A protein surface built from β-strands and loops poses an awkward chemical problem. Its polar groups are already comfortable in water, so a binder has to replace each hydrogen bond it displaces while also fitting against whatever nonpolar surface is available. The target here was a DUF4878 domain-containing protein from Clostridium tyrobutyricum, possibly a single domain of it, and the binder was an 88-residue minibinder. All the structures and outcomes below were predicted by a model, and none was measured in an experiment.

Target sequence: MKGFDILIKNKKYILFVTIFIFTFVFTSCNKNTQNSNIDRNEIYTIVKESFLTQSGYSNEISKHMSEAVFNNINVYKVYSLNDKQYKKPVKINLDLKQKSQETKNGTTYENMIYSITIKDSQNKTISGSCDVPVKFTIQAANDTWYITNKEEPA

Starting binder: MSLEEVVKILEEAEKEKLIISKEEAKEVLEVLKEYGEKEVYLMVPINGSASRIYRVKIEEMLELLGDKVEYVEIRLEDDGLYVRPIGV

Co-folded model of the target and the binder:
């Protein structure tokens, strides 16, 4: 029971701060097309799918990422979301941003920052992480690419 | 600290991250507890700006605001108060 929630909600209605009208155009102005063997948009898409998929380590993901990396980023592997104590359905919010890419000695490193918030059906946060830097190690081979490792702080 | 002052702090924290003293944070937490809130969200720093988020009881949060904490960063979201202690 949230006694203060009623007081705050009344002030919120009076203040009438618009609940973020998201005018968003994902920017297509980027330099990621300069690496012909490694498409940064494709990396972003596979990583995002890998965080969020309920389908497990799929054939499509396995073409681009080791199972070890997948198991260490997939929210359904990392968090025990199927635990019956959580009121279902859960809601997962991911904010994933590409920061930079570096290539040294044939190995490419993709630096990203992610935030995850996982809420139960009553809008209570079960778990989450905010602004976590992550570095993916990518090997380019033939005409494709493959994530072999990830690093995050602690 | 008066209830009106706590409400103003919470209204400011709703708009953006707010850094307040440990003493102010304790008063906000005590008022929330008196008005029936049981839990807040603890943000534990990893490095730089990165944090992990834990749901904790207000009593536990109050215990975490010990002698090594000077300031607290708060943000009020739609599901509760997010709290990051800042130490010396």
């Amino acid at each position: 029971m949230k006694g203060f929630d009623i007081l705050i909600k009344n002030k919120k209605y009076i203040l009438f701060v618009t609940i973020f009208i998201f005018t968003f155009v994902f920017t297509s102005c980027n330099k990621n097309t300069q690496n012909s063997n490694i498409d940064r948009n494709e990396i972003y898409t596979i990583v995002k799918e890998s965080f969020l998929t309920q389908s497990g380590y799929s054939n499509e993901i396995s073409k681009h990422m080791s199972e070890a990396v997948f198991n260490n980023i997939n929210v359904y592997k990392v968090y025990s979301l199927n635990d019956k104590q959580y009121k279902k359905p859960v809601k997962i919010n991911l904010d994933l941003k590409q920061k930079s890419q570096e290539t040294k000695n044939g190995t490419t490193y993709e630096n990203m920052i992610y935030s995850i918030t996982i809420k139960d059906s009553q809008n209570k946060t079960i778990s989450g992480s905010c602004d976590v830097p992550v570095k993916f190690t990518i090997q380019a081979a033939n005409d494709t690419w493959y994530i072999t490792n990830k690093e995050e702080p602690a | 600290m008066s209830l009106e002052e706590v409400v103003k702090i919470l209204e400011e924290a709703e708009k953006e991250k707010l850094i307040i003293s440990k003493e102010e944070a304790k008063e906000v937490l005590e008022v929330l507890k008196e008005y029936g809130e049981k839990e807040v969200y603890l943000m534990v720093p990893i490095n730089g700006s990165a944090s992990r988020i834990y749901r904790v009881k207000i009593e536990e949060m109050l215990e975490l605001l010990g002698d090594k904490v000077e300031y607290v960063e708060i943000r009020l979201e739609d599901d509760g108060l997010y709290v990051r202690p800042i130490g010396v």

A script chose the mutations, which were all in the binder. Each mutant was built on the best design so far and compared with it.

## Mutant 1

V31I in helix 2, Y41R in strand 2, and G36A and D79E in loops came first. The starting design had no reliable placement on the target, so the old residues had no known partners. The mutant was a poorer predicted binder. It could not be placed either, leaving no contacts to explain the difference.

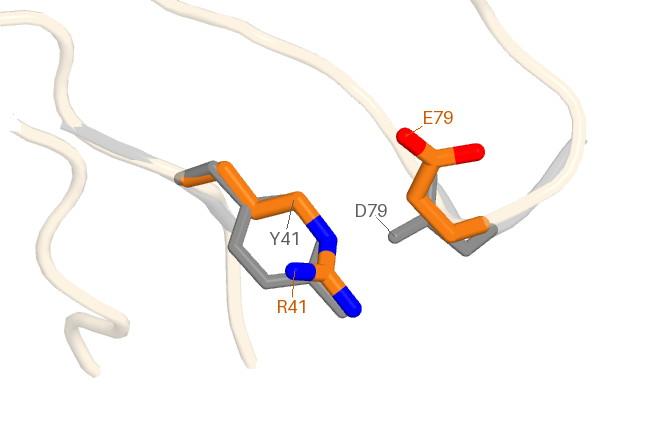
D79E and Y41R, with no target residue near enough to draw; throughout the close-ups, old side chains are gray, new ones orange and target residues blue. In every panel, a dashed line is a polar contact in that particular model; some don't hold up in repeat predictions, and the text doesn't count them.

## Mutant 2

E39K reversed a charge in strand 2, where the glutamate had no assignable contact. Predicted binding was essentially unchanged. The binder still lacked a dependable pose, and the mutation was not kept.

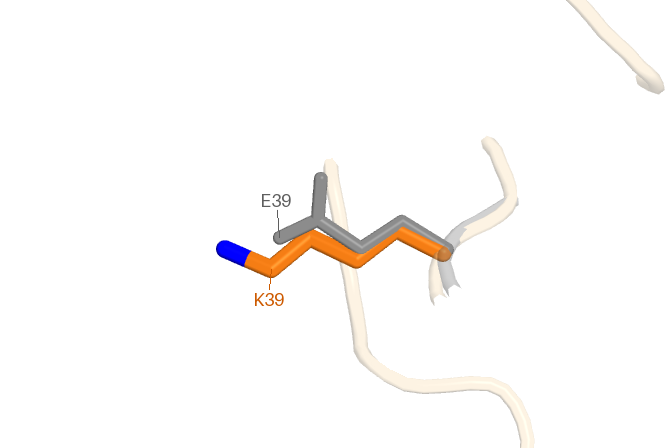
E39K, with no target residue within drawing range.

## Mutant 3

Y41D in strand 2 came with S49N in a loop, A50L in strand 3 and L76W in strand 4, all positions without established partners. Together they were predicted to impair binding. No trustworthy pose emerged to show whether the added charge or the added bulk was responsible.

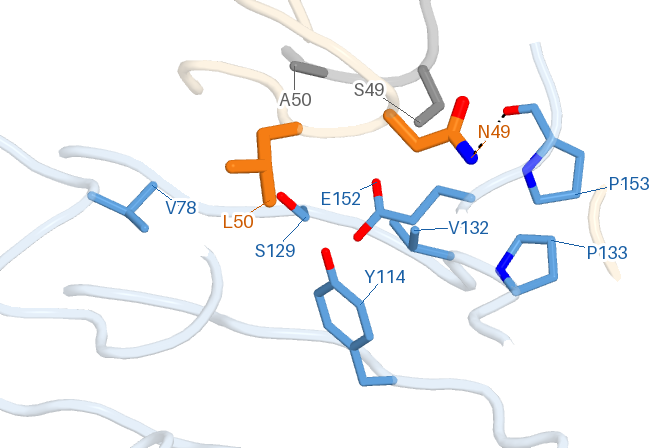
S49N and A50L in an overlay, with target residues including Y114, S129, V132 and P133.

## Mutant 4

L10Q put a polar residue in helix 1, I53V shortened a side chain in strand 3, and E37D and D78R altered loops. None of the old residues had a known contact. The result was a poorer predicted binder, again too uncertainly placed to suggest a cause.

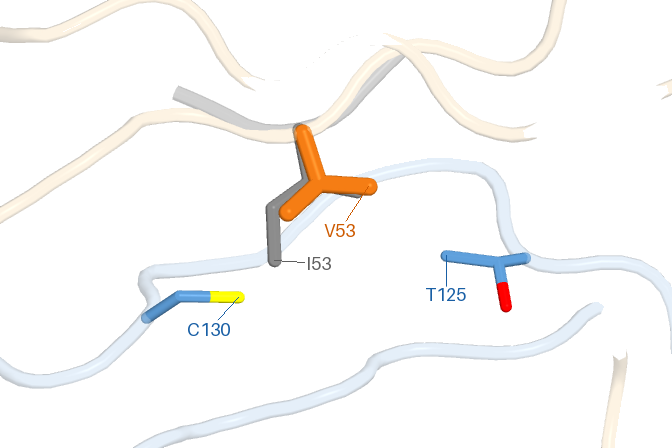
I53V in an overlay, with target T125 and C130.

## Mutant 5

E37R swapped an acidic loop residue, with no identified partner, for a basic one. This was predicted to impair binding. The docking remained unresolved, so the loss could not be traced to any charge on the target.

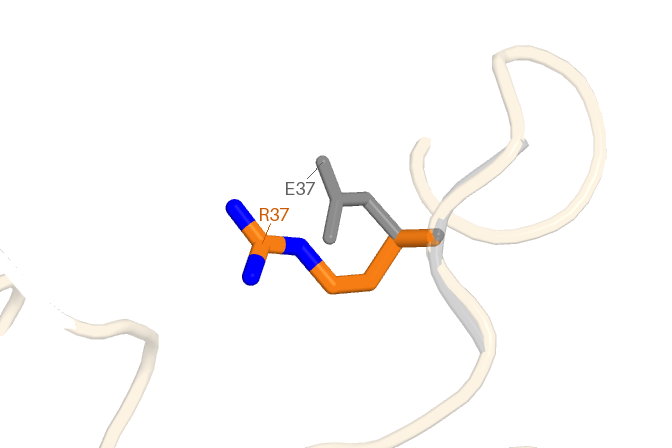
E37R, with no target residue close enough to appear.

## Mutant 6

E11A and L32Y changed the first two helices, Y41F removed a hydroxyl in strand 2, and D79L made a loop residue nonpolar. What the original residues touched was unknown. This mutant was a poorer predicted binder, with no credible pose to explain why. The starting sequence remained the best design so far.

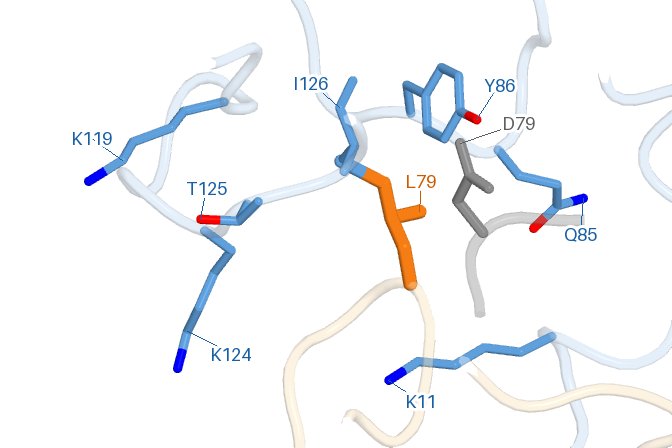
D79L, with target residues including K119, K124, T125 and I126.

## Mutant 7

Y41V replaced the strand 2 tyrosine, which had no assignable contact, with a small β-branched residue. It was predicted to improve binding greatly, and the mutant became the best design so far.

The binder now had a defined pose, yet V41 only grazed target T125, too little to account for the gain. Valine favors β-strands and takes up little room, so it may have steadied the strand or cleared an obstruction. The arginine, aspartate and phenylalanine tried here earlier lacked that compact, β-branched shape, although each had come with other mutations.

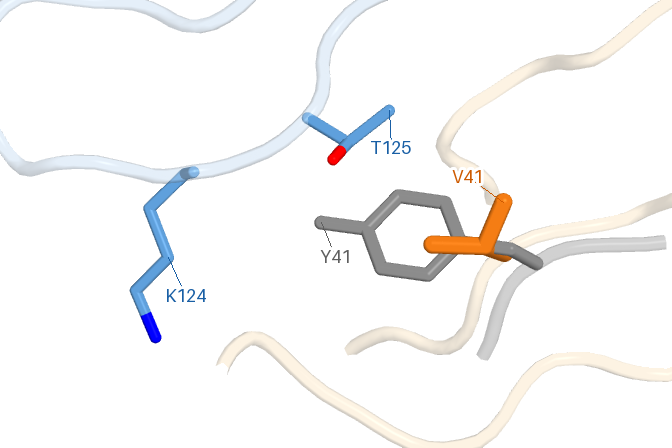
Y41V, with target K124 and T125.

## Mutant 8

K38E in a loop and E39K in strand 2 exchanged charges at positions with no persistent target contact. Y54K replaced a strand 3 tyrosine that brushed target I126. The mutant was a better predicted binder, and all three mutations were carried forward.

In a shifted pose, K39 hydrogen-bonded to target Q85, K54 lay lightly against target Y86, I126 and S127, and E38 stayed clear. Binder D79 gained packing on target K124, while binder I53 lost packing on target S129. Lysine can reach out and donate a hydrogen bond to a glutamine carbonyl, which may have helped. E39K had made no difference alone, but that was before the binder had a pose.

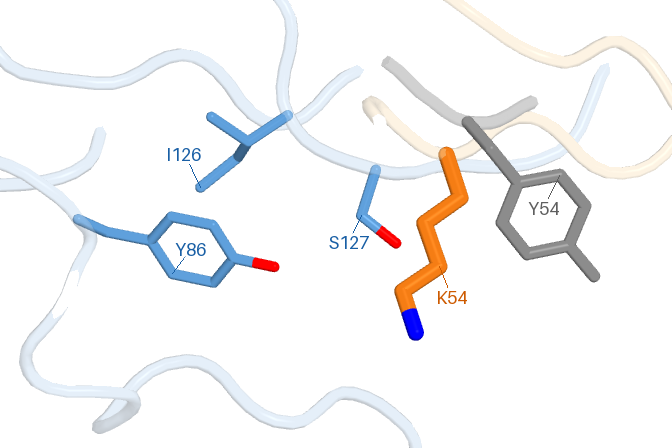
Y54K, with target Y86, I126 and S127.

## Mutant 9

S51I, R52T and R55W all fell in strand 3, which paired with a target strand through backbone hydrogen bonds, S51 to target C130 and R55 to target I126. R55 also packed on target T125 and I126 and hydrogen-bonded to the T125 backbone. R52 formed a salt bridge with target E152, hydrogen-bonded to target Y114, S129 and the P153 backbone, and packed on target V132.

The combination was predicted to impair binding severely, and the pose was no longer reliable. Neither threonine nor tryptophan offers arginine's charge and flexible reach, a likely cause, though the three effects could not be separated.

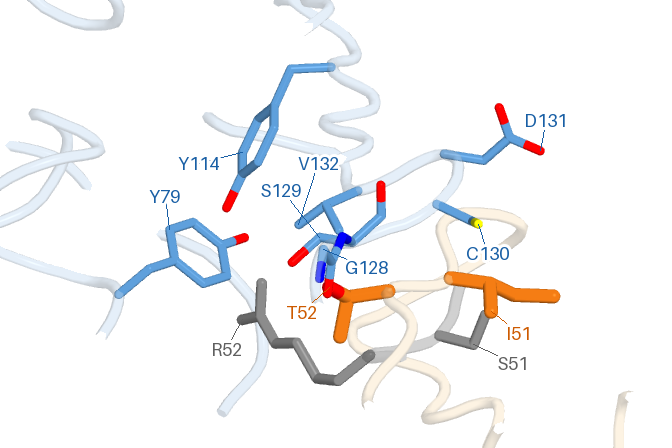
R52T and S51I in an overlay, with target residues including Y114, S129, C130 and V132.

## Mutant 10

S49R changed a loop serine that skimmed target C130 and D131. R55Q replaced the arginine lying on target T125 and I126, and Y82Q replaced a strand 5 tyrosine hydrogen-bonded to target T125. This was a poorer predicted binder.

R49 gained a salt bridge with target D131, and binder V41 and I53 picked up packing. However, Q55 kept only packing on target I126, and Q82 had no lasting contact. The links from binder K39 to target Q85 and from binder I46 to target V132 also disappeared. The new salt bridge apparently could not offset these losses.

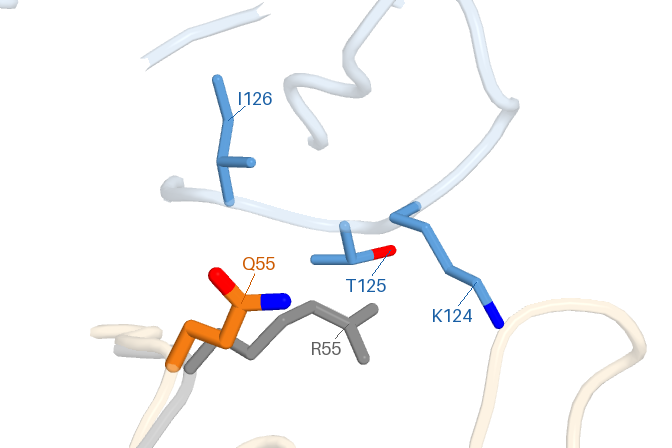
R55Q in an overlay, with target K124, T125 and I126.

## Mutant 11

I46S shortened a strand 2 residue that packed on target V132. R52S and R55A truncated the arginines that reached target E152 and T125, respectively. A much poorer predicted binder resulted.

S46 lost its contact, and S52 merely grazed target G128 and S129. A55 retained its backbone pairing and packing with target I126. The pose shifted, taking binder K39 off target Q85 and binder N47 off target P153, and moving binder D79 from target K124 to K119. Backbone pairing probably needed the support of longer side chains.

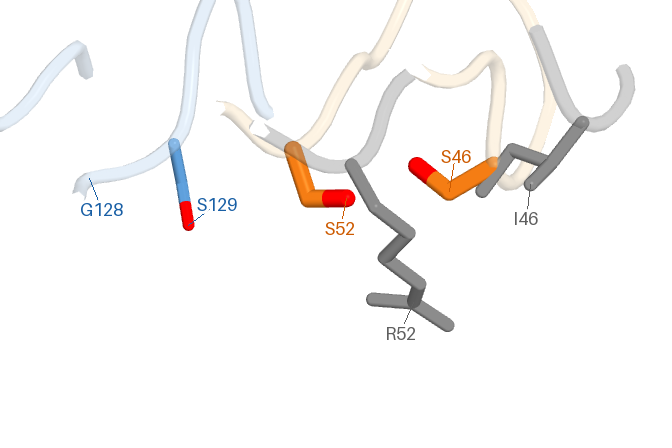
R52S and I46S in an overlay, with target G128 and S129.

## Mutant 12

Y82R alone replaced the tyrosine hydrogen-bonded to target T125. It was predicted to impair binding. R82 still made a hydrogen bond to T125, but the pose moved: binder V41 packed on that threonine, while binder K39 and I46 lost their holds on target Q85 and V132. The same contacts had been lost in the mutant carrying glutamine here, suggesting that the rigid aromatic ring helped position the binder.

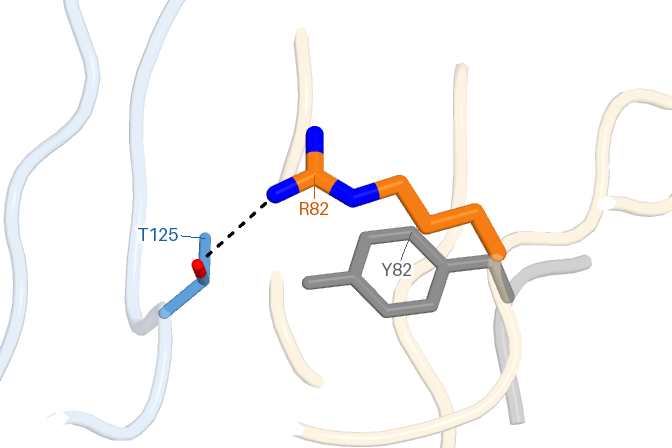
Y82R, with target T125.

## Mutant 13

K39F removed the lysine bonded to target Q85, and V41I enlarged the valine beside target T125. S49E added charge near target C130 and D131, and R52K replaced the arginine linking target Y114, S129 and E152. The mutant was a far poorer predicted binder.

In a shifted pose, F39 had no stable contact, I41 packed on target T125, and E49 remained peripheral. K52 only brushed target G128 and S129. Binder R55 traded its bond to the target T125 backbone for a salt bridge with target D120, and binder I46 and D79 lost packing. Positive charge alone seemed insufficient at position 52, perhaps because lysine lacks arginine's broad, planar array of hydrogen-bond donors.

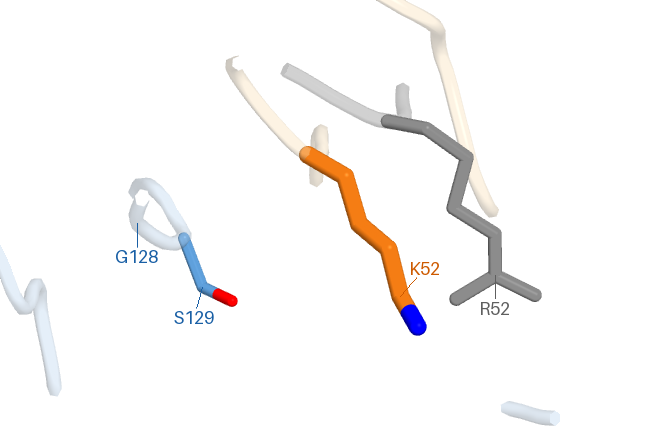
R52K in an overlay, with target G128 and S129.

## Mutant 14

I46M and N47D changed strand 2 residues that packed on target V132 and P153, respectively. I53T replaced an isoleucine that paired with the target G128 backbone and packed on target S127, G128 and C130. D79E lengthened an aspartate that lay against target K124 and hydrogen-bonded to target T125.

These mutations were predicted to impair binding greatly, and no dependable pose remained. Each looked modest, but together they may have spoiled the fit at both ends and the middle of the paired strand.

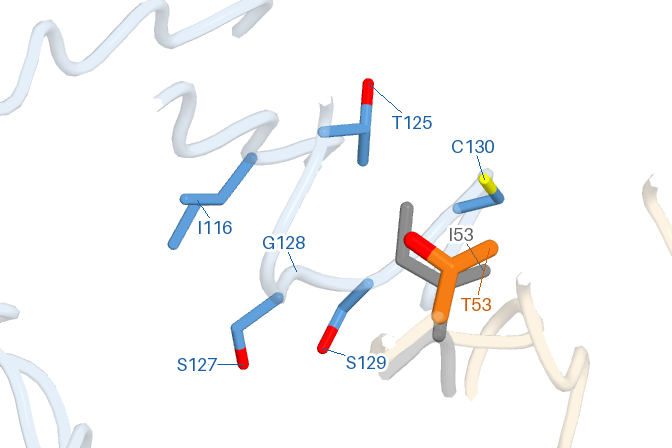
I53T in an overlay, with target residues including S127, G128, S129 and C130.

## Mutant 15

S51L replaced the strand 3 serine whose backbone paired with target C130. M61A in helix 3, D78E in a loop and R84K in strand 5 changed residues with no persistent target contact. The set was predicted to improve binding, and this became the best design so far.

L51 kept the backbone hydrogen bond and added packing on target C130, while the other three stayed off the target. Binder I53 lost packing on target S127 and C130, as did binder R55 on target T125. Leucine against a fairly nonpolar cysteine was a plausible source of the gain, though it was never tested alone.

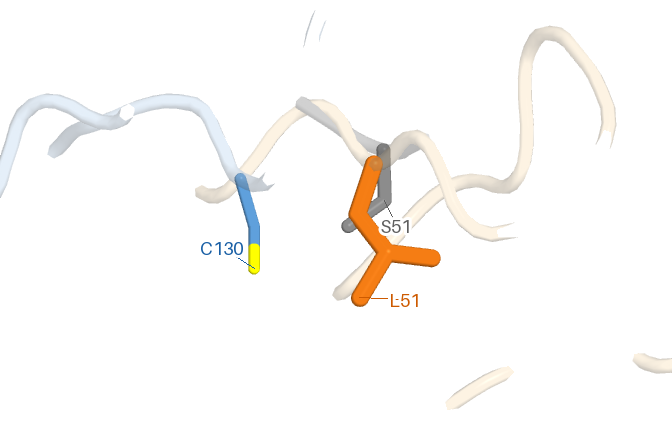
S51L, with target C130.

## Mutant 16

L51F enlarged the residue on target C130, and R52E reversed the charge paired with target E152. K54N changed a lysine lightly touching target Y86, I126 and S127. D79R reversed the charge beside target K124 and T125.

The mutant was a much poorer predicted binder and could not be placed reliably. In the previous pose, E52 would have faced a glutamate and R79 a lysine, so repulsion was a reasonable explanation.

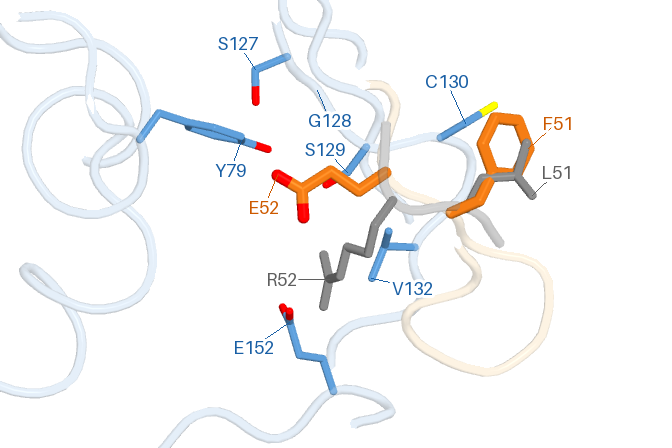
R52E and L51F in an overlay, with target residues including S129, C130, V132 and E152.

## Mutant 17

K39Y replaced the partner of target Q85, while A50S and L51F altered residues packed on target V132 and C130, respectively. L76E changed a strand 4 leucine with no steady hold on the target. Together they were predicted to impair binding.

Y39 made no lasting contact, S50 hydrogen-bonded to the target D131 backbone, and E76 grazed target K11. F51 preserved both pairing and packing with target C130, but binder R52 lost its bond to target Y114. The lost interactions may have outweighed the new one, or E76 may have unsettled the binder's fold.

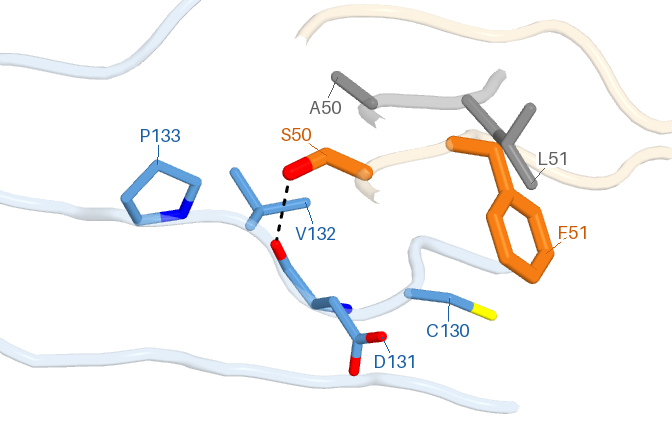
A50S and L51F in an overlay, with target C130, D131, V132 and P133.

## Mutant 18

K39R changed the lysine bonded to target Q85, and L51A trimmed the leucine on target C130. D79Q neutralized the aspartate that packed on target K124 and bonded to the target T125 backbone. This was a far poorer predicted binder.

R39 only brushed target Q85. A51 kept its backbone bond but lost its packing, and binder A50 came off target V132. Q79 retained the old contacts and added packing and hydrogen bonding with target T125. Lost nonpolar packing, and perhaps lost negative charge near target K124, probably mattered more than those additions.

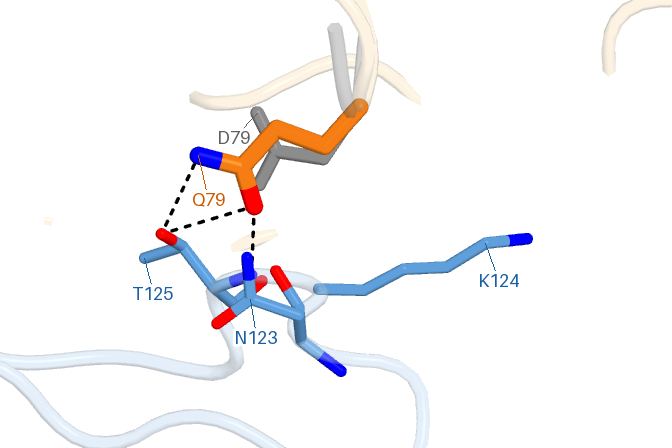
D79Q in an overlay, with target N123, K124 and T125.

## What the predictions favor

The best design overall was mutant 15, which carried K38E, E39K, Y41V, S51L, Y54K, M61A, D78E and R84K. It was a far better predicted binder than the starting design, with a confidently modelled interface.

Final binder: MSLEEVVKILEEAEKEKLIISKEEAKEVLEVLKEYGEEKVVLMVPINGSALRIKRVKIEEALELLGDKVEYVEIRLEEDGLYVKPIGV

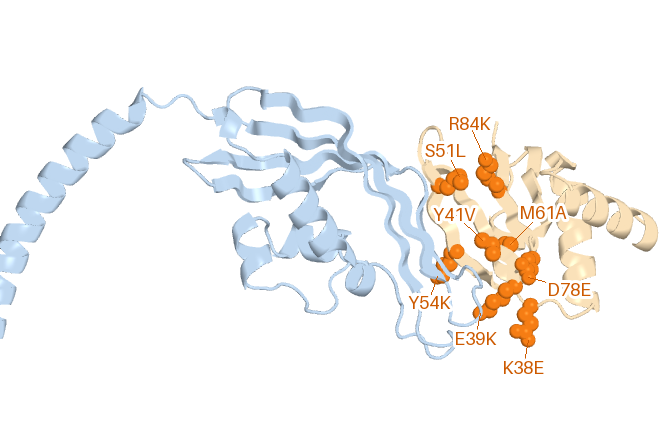
The final complex, with the target pale blue, the binder pale orange and side chains that differ from the start shown as orange spheres.

The predictions favored a binder strand that paired through its backbone at positions 51, 53 and 55 with target C130, G128 and I126. Nonpolar side chains supported it, with L51 on target C130, I53 on target G128, and I46 and A50 on target V132, while binder N47 rested on target P153. Just off the main contact surface, a small β-branched valine at binder position 41 gave the only gain traced to a single mutation.

The favored polar residues were arginine at 52 for target Y114, S129 and E152, and lysine at 39 for target Q85. Arginine at 55, aspartate at 79 and tyrosine at 82 converged on target T125, with the aspartate also against target K124.

Most of these preferences were inferred from combined mutations. With that caution, the predictions argued against replacing either arginine, removing the ring at 82, stripping away the nonpolar packing, or placing like charges opposite target E152 and K124.